# Substitutions in a minibinder against an anti-sigma factor antagonist

The target was an anti-sigma factor antagonist from Colwelliaceae.

Target sequence: MLNEIYNLNNDVVIKLFEDLDADAVKAMKADLASYAELSSDIVIDLKDVDFIDSSGIGAIVFLYKRMVAKGKLVAVVGLNEQPKELFKMLMLDKTIHCFDSLEHYVTTAGMLKAV

Starting binder sequence: WSEGLDLTLEDKKDMIKLIEKLLRIASEIIKKLEANKDKAKRPKIRRQTRMLRTLMRVLRRDRRELVRDVENA

Modelled complex:
Amino acid sequence: MLNEIYNLNNDVVIKLFEDLDADAVKAMKADLASYAELSSDIVIDLKDVDFIDSSGIGAIVFLYKRMVAKGKLVAVVGLNEQPKELFKMLMLDKTIHCFDSLEHYVTTAGMLKAV
Amino acid sequence: WSEGLDLTLEDKKDMIKLIEKLLRIASEIIKKLEANKDKAKRPKIRRQTRMLRTLMRVLRRDRRELVRDVENA
């Protein structure tokens, strides 16, 4: 299973399970397109993803752009060592809201949504 | 990117701009890493530089493919 989707409060959580590389993104193409059609805020959960490359960044940015264009909040949670280092070096964490964990997101997201 | 994502023509143009920005950022970071002469940080600098150069190579390839797609549309 490459991905899992479930509801949490008013958000949809999109959990990914493997290295987020070109093969994984290609295998999830239809799923990614359907997630981009969601009408909720979304959380991209990378807790079980230990590696991400440029294809994975493209997938995350694809979702980000589609959801932000609809006025929805996008958060990334659970960045592990390599994905976290890559996000930080490329300054993606300054554009996309990042939280250490899903629990941390839940406890702090109220401030983001209250605006 | 174009094979794994359901991108419109407008999406492809936006992704080209993103790739160009990421290439610029990665290049600037590599310049700073290469200018840092701290011997204690040398192994970390080499690892980060290698990671960024690998990323840039793939990003340049992805950019070429997207540009070709836009030109052929």
């Amino acid at each position: 299973m490459l991905n899992e989707i479930y509801n949490l409060n008013n958000d949809v959580v999109i959990k990914l399970f493997e290295d987020l590389d070109a093969d994984a993104v290609k295998a999830m193409k239809a799923d990614l397109a359907s997630y981009a059609e969601l009408s909720s805020d979304i959380v991209i959960d990378l807790k079980d993803v230990d590696f991400i490359d440029s294809s994975g960044i493209g997938a995350i940015v694809f979702l980000y752009k589609r959801m932000v264009a609809k006025g929805k909040l996008v958060a990334v949670v659970g960045l592990n060592e390599q994905p976290k280092e890559l996000f930080k070096m490329l300054m993606l964490d300054k554009t996309i809201h990042c939280f250490d964990s899903l629990e941390h997101y839940v406890t702090t997201a109220g401030m983001l949504k209250a605006v | 990117w174009s094979e794994g994502l359901d991108l419109t023509l407008e999406d492809k143009k936006d992704m080209i701009k993103l790739i160009e920005k990421l290439l610029r950022i990665a290049s600037e970071i590599i310049k700073k890493l290469e200018a840092n002469k701290d011997k204690a940080k040398r192994p970390k600098i080499r690892r980060q530089t290698r990671m960024l150069r690998t990323l840039m190579r793939v990003l340049r390839r992805d950019r070429r493919e997207l540009v070709r797609d836009v030109e052929n549309a």

All structures and outcomes described here were predicted by computer, and none was measured.

## T8→N/T49→I

In the binder, loop residue T8 grazed target R66, while T49 in helix 2 made no consistent contact with the target. Predicted binding was essentially unchanged, and the starting sequence remained the working design. N8 still only brushed R66 and I49 gained no lasting partner, so both substitutions probably lay too far from the main contacts to matter.

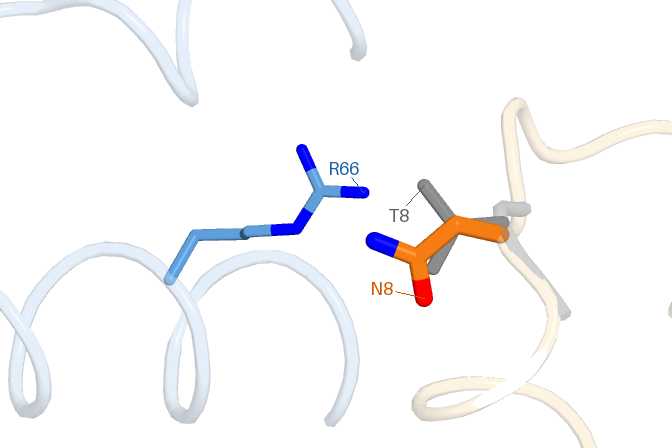
T8→N beside target R66, with the old side chain in gray, the new one in orange and the target in blue. Dashes in these pictures mark polar contacts in a single prediction; the text counts only contacts that most of the models share.

## D14→Q

D14, in binder helix 1, rested against target K65. The candidate was predicted to bind more weakly. Q14 scarcely reached the lysine, and binder L5 and L59 lost their contacts with target G58 and S54, respectively. The neutral amide may have given up a useful charge attraction, even though D14 had formed no salt bridge.

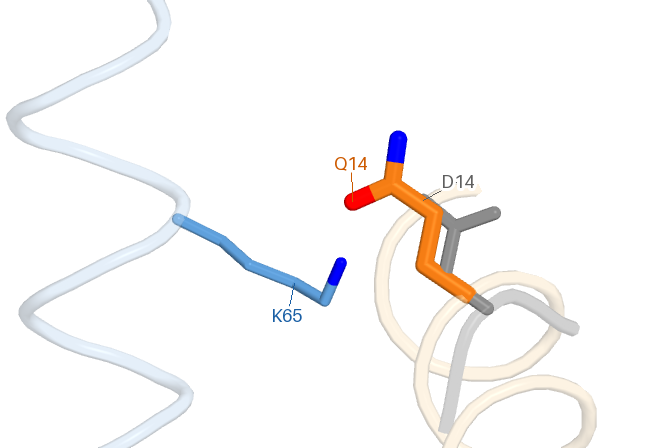
D14→Q beside target K65.

## L22→K/L55→F

Binder L22 in helix 1 and L55 in helix 2 both lay against target L90, and L55 also touched target S54. The modelled interaction became much weaker. The binder could no longer be placed reliably on the target. A charge beside a nonpolar surface or crowding by the larger ring could have been responsible, but the pair did not separate these effects.

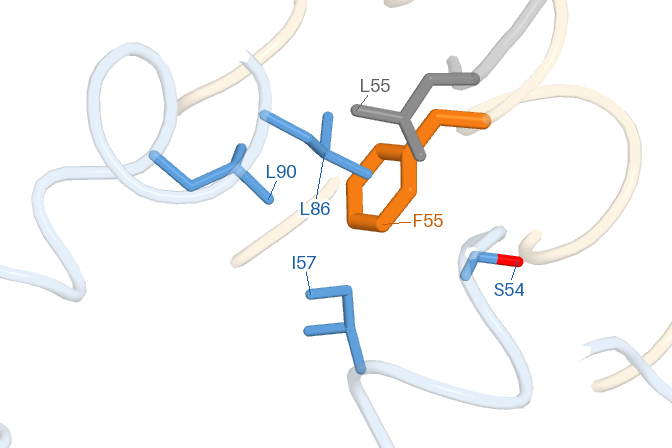
L55→F with target S54, I57, L86 and L90.

## L5→Q

From the binder's N-terminal loop, L5 nestled among target V25, G58, A59 and F62. Predicted binding was sharply reduced, and no dependable arrangement of the complex emerged. Glutamine is close to leucine in size, but its polar amide was probably a poor match for this hydrophobic pocket.

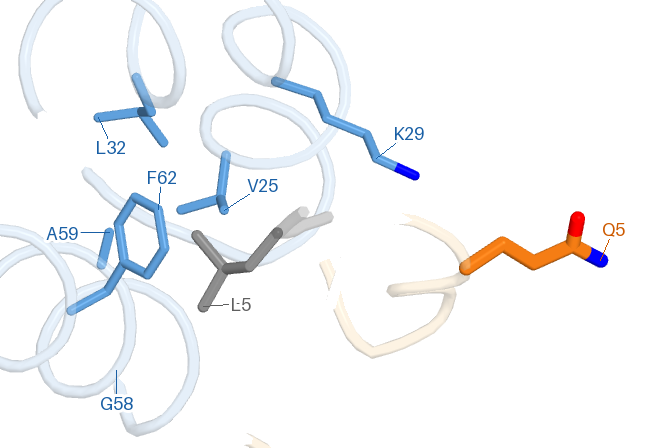
L5→Q, overlaid on the working design's pose, with target V25, G58, A59 and F62.

## L22→T/M51→L

Binder L22 touched target L90, and M51 in helix 2 lay along target E85 and M89. This candidate underperformed by a wide margin in silico, leaving its position on the target uncertain. Both replacements have less reach and may have loosened the packing, although neither could be blamed individually.

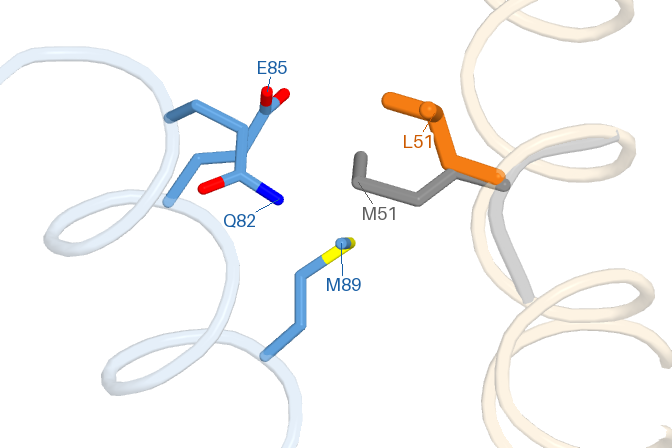
M51→L, overlaid on the working design's pose, with target Q82, E85 and M89.

## D11→E

D11, in binder helix 1, formed a salt bridge with target R66. With glutamate there, predicted binding improved, and the candidate became the working design. E11 made the same salt bridge, so the contacts alone did not explain the gain. Its extra methylene may have let the charges meet with less strain.

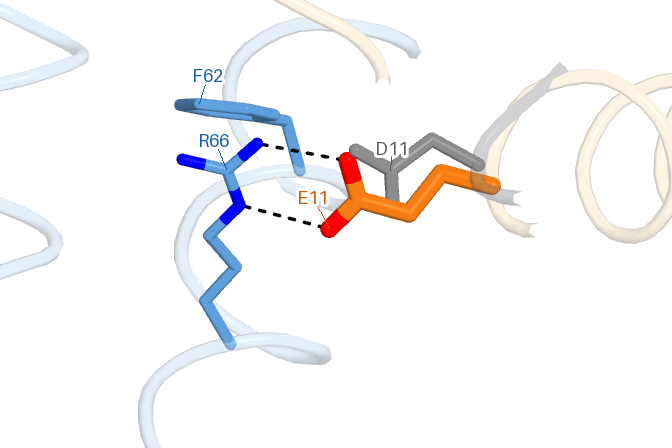
D11→E with target F62 and R66.

## M15→K

Binder M15, in helix 1, covered target V61 and F62. The lysine variant was predicted to bind far more weakly, and its orientation on the target was unresolved. Both side chains are long and flexible, but lysine ends in a charge that was probably costly to remove from water at this nonpolar patch. Nearby target K65 may also have repelled it.

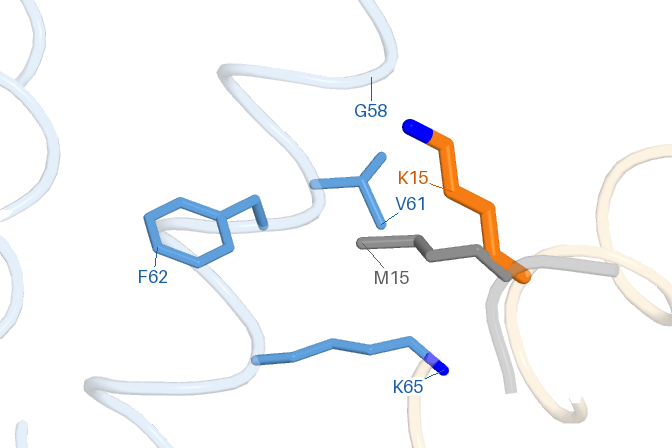
M15→K with target G58, V61, F62 and K65.

## D6→F/L7→F

In the binder's loop, the backbone of D6 hydrogen-bonded to target R66, and L7 leaned on target F62. Predicted binding was much weaker, with no trustworthy placement from which to read new contacts. A backbone bond requires no particular side chain, but it does depend on the loop's shape, which either bulky ring might have disturbed.

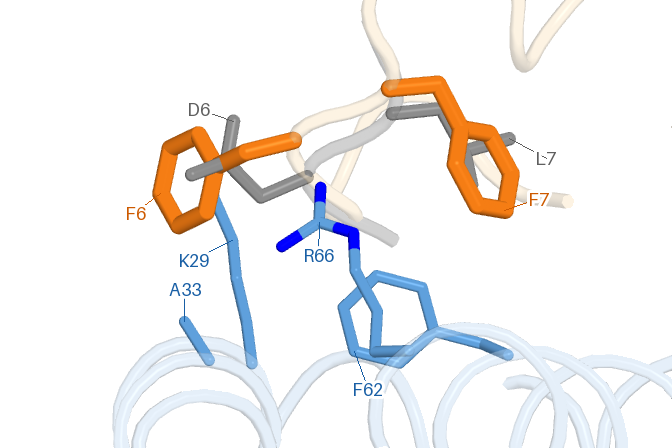
D6→F/L7→F with target K29, A33, F62 and R66.

## E3→L

In the working design, loop residue E3 formed a salt bridge with target K26. The modelled interaction weakened greatly, and the binder had no well-defined position. Leucine cannot pair with a charge, which suggested that the salt bridge had helped to hold the loop against the target.

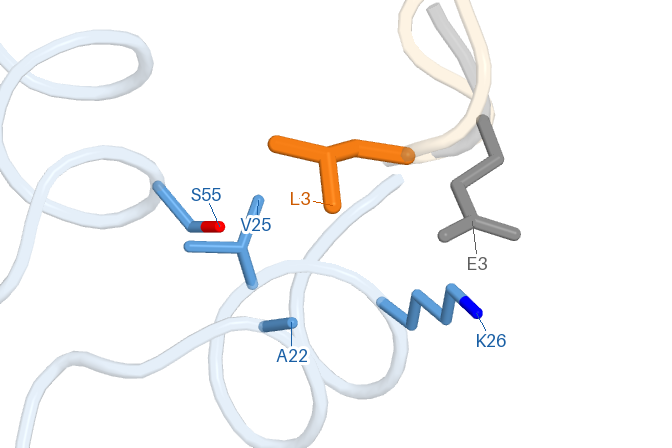
E3→L with target A22, V25, K26 and S55.

## W1→L

At the binder's N terminus, W1 lay over target S54 and G58 and hydrogen-bonded to the S54 backbone. The candidate underperformed markedly in silico. L1 retained only the G58 contact. Binder E3 also lost its salt bridge to target K26, while binder L5 and M15 came away from target G58 and F62, respectively. Tryptophan's broad ring and hydrogen-bond donor, both absent from leucine's side chain, probably anchored the neighbouring loop.

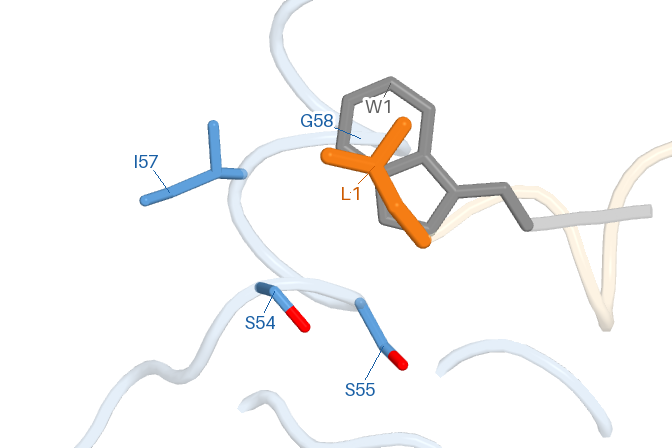
W1→L with target S54, S55, I57 and G58.

## V58→E

Binder V58, in helix 2, made only glancing contact with target S54. The glutamate variant was predicted to bind much more tightly, and V58→E joined D11→E in the working design. E58 reached the S54 backbone and formed a hydrogen bond. It also came close to the like charge of target D53, but the new bond apparently outweighed any repulsion. S54 begins a target helix, where exposed backbone NH groups often accommodate a carboxylate well.

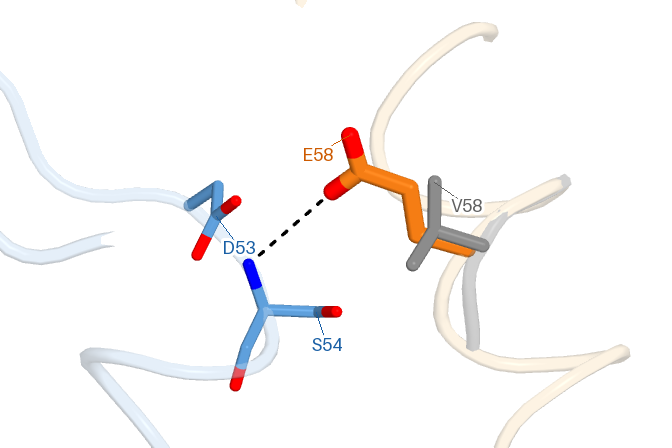
V58→E with target D53 and S54.

## L5→R

Binder L5 still occupied the pocket formed by target V25, G58, A59 and F62. Arginine greatly reduced predicted binding and left the geometry of the complex in doubt. Together with the glutamine result, this suggested that the pocket rejected polar side chains, whether charged or neutral.

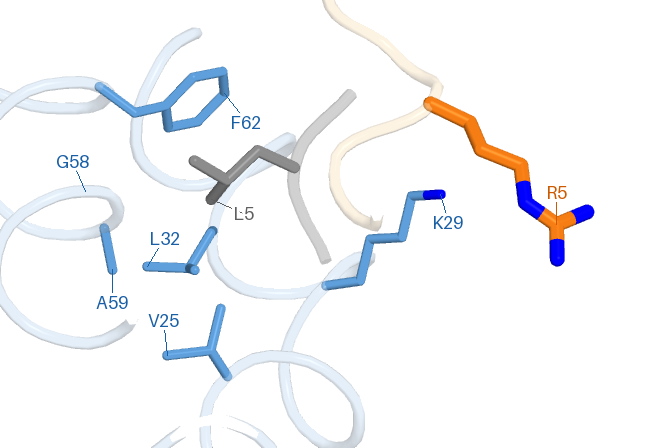
L5→R, overlaid on the working design's pose, with target V25, G58, A59 and F62.

## E11→I

Binder E11 was paired with target R66 through a salt bridge. Predicted binding became far weaker. I11 made packing contacts with target F62 and R66, but the charge pair was gone. Binder W1 also lost contact with target I57, as did binder E3 with target K26. Across aspartate, glutamate and isoleucine, the position appeared to favor a negative charge, preferably on the longer side chain.

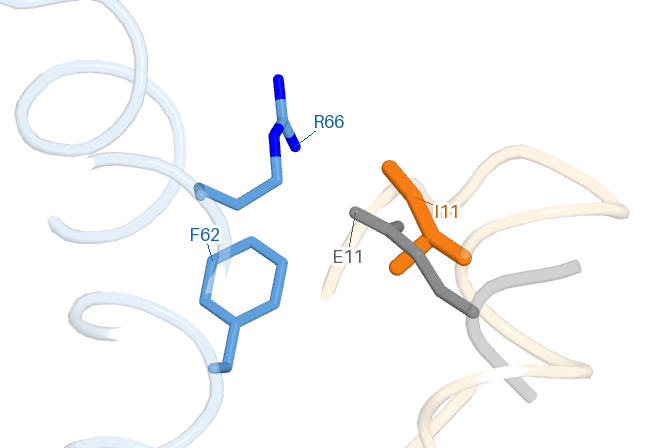
E11→I with target F62 and R66.

## I19→A/I29→Q

In binder helix 1, I19 had no persistent target contact, whereas I29 touched target M89. The candidate outperformed the working design in silico, and both substitutions were carried forward. A19 stayed off the interface, while Q29 kept the M89 contact and added a hydrogen bond to its backbone.

Elsewhere, binder I25 gained contact with target M91, and binder L55 with target L86. Binder W1 parted from target I57, and binder M15 from target V61 and F62. The new hydrogen bond was a plausible source of the gain, but repacking around the smaller A19 could also have contributed.

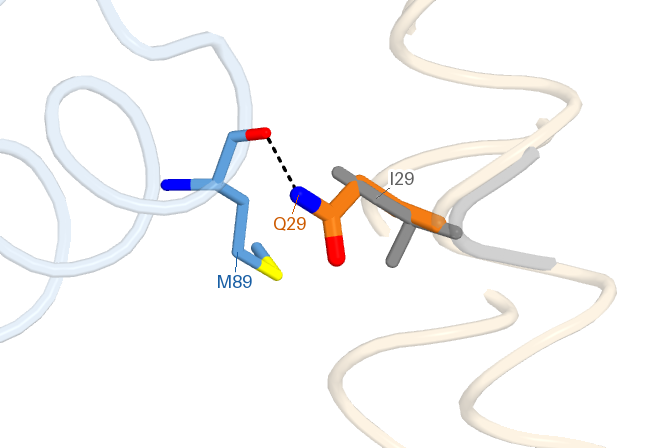
I29→Q beside target M89.

## G4→I

G4, in the binder's loop, skirted target V25, K26 and K29. The modelled interaction stayed about as strong, and the substitution was not kept. I4 settled against target V25, K26 and S55, but binder E3 lost both its packing and its salt bridge with K26. The gains and losses probably cancelled.

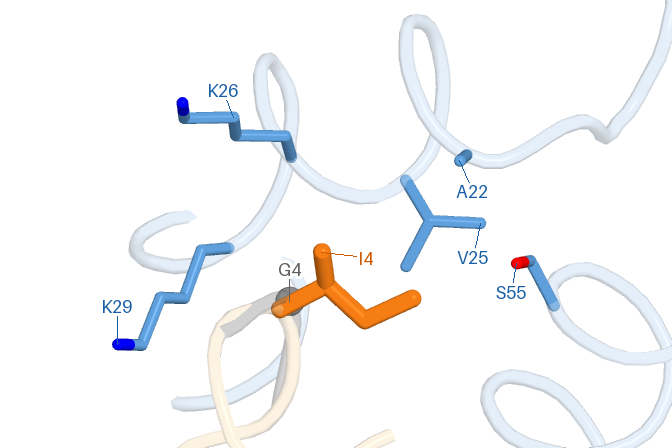
G4→I with target V25, K26, K29 and S55.

## L22→G

By this stage, binder L22 made only marginal contact with target I57, L90 and L92. The glycine variant was predicted to bind much more weakly. G22 retained just a faint contact with L90, a change that seemed too small to explain the result. Glycine may have destabilized helix 1 or left a cavity in the binder. A need for hydrophobic bulk would also fit the lysine and threonine candidates, although each carried a second substitution.

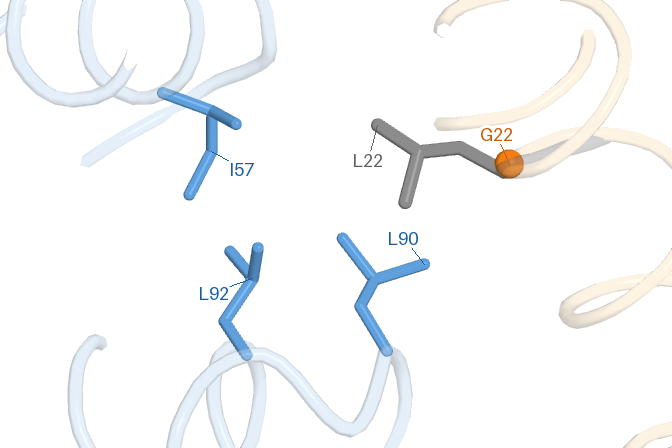
L22→G with target I57, L90 and L92.

## D11→E/I19→A/I29→Q/V58→E

The best design overall combined these four substitutions and was predicted to bind far more tightly than the starting binder, with a confidently modelled interface.

Final binder sequence: WSEGLDLTLEEKKDMIKLAEKLLRIASEQIKKLEANKDKAKRPKIRRQTRMLRTLMRELRRDRRELVRDVENA

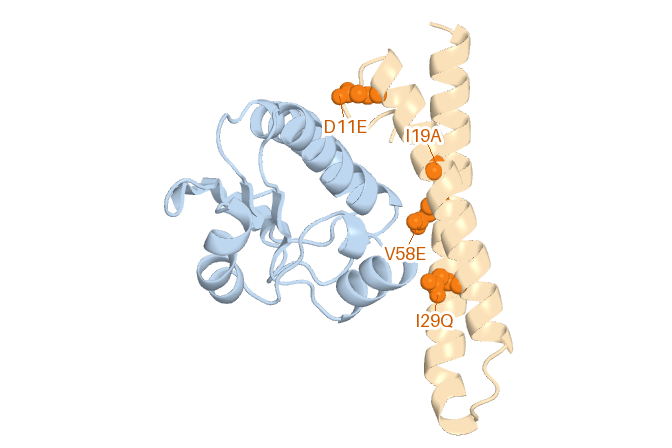
The final complex, with the target in pale blue, the binder in pale orange and the side chains that differ from the start as orange spheres.

## What the predictions favored

In the binder's N-terminal loop, the predictions favored tryptophan at position 1 against target S54 and G58, and a nonpolar leucine at position 5 in the pocket beside target A59 and F62. Acidic residues at binder positions 3 and 11 complemented target K26 and R66, with glutamate preferred to aspartate at 11.

Along the helices, binder M15 and L18 supplied nonpolar packing around target G58, V61 and K65, while binder I25, M51, L52 and L55 covered the patch comprising target L86, M89, L90 and M91. Polar side chains appeared useful where they could reach the target's backbone. The clearest case was binder E58 at target S54, whereas binder Q29 at target M89 was supported only in combination with A19.

The predictions argued against polar or charged residues at binder position 5, lysine at 15, loss of the acids at 3, 11 or 14, and paired phenylalanines at 6 and 7. They also favored keeping leucine at 22, despite its slight contact with the target. Added hydrophobic contact brought no predicted benefit when it came at the expense of a salt bridge.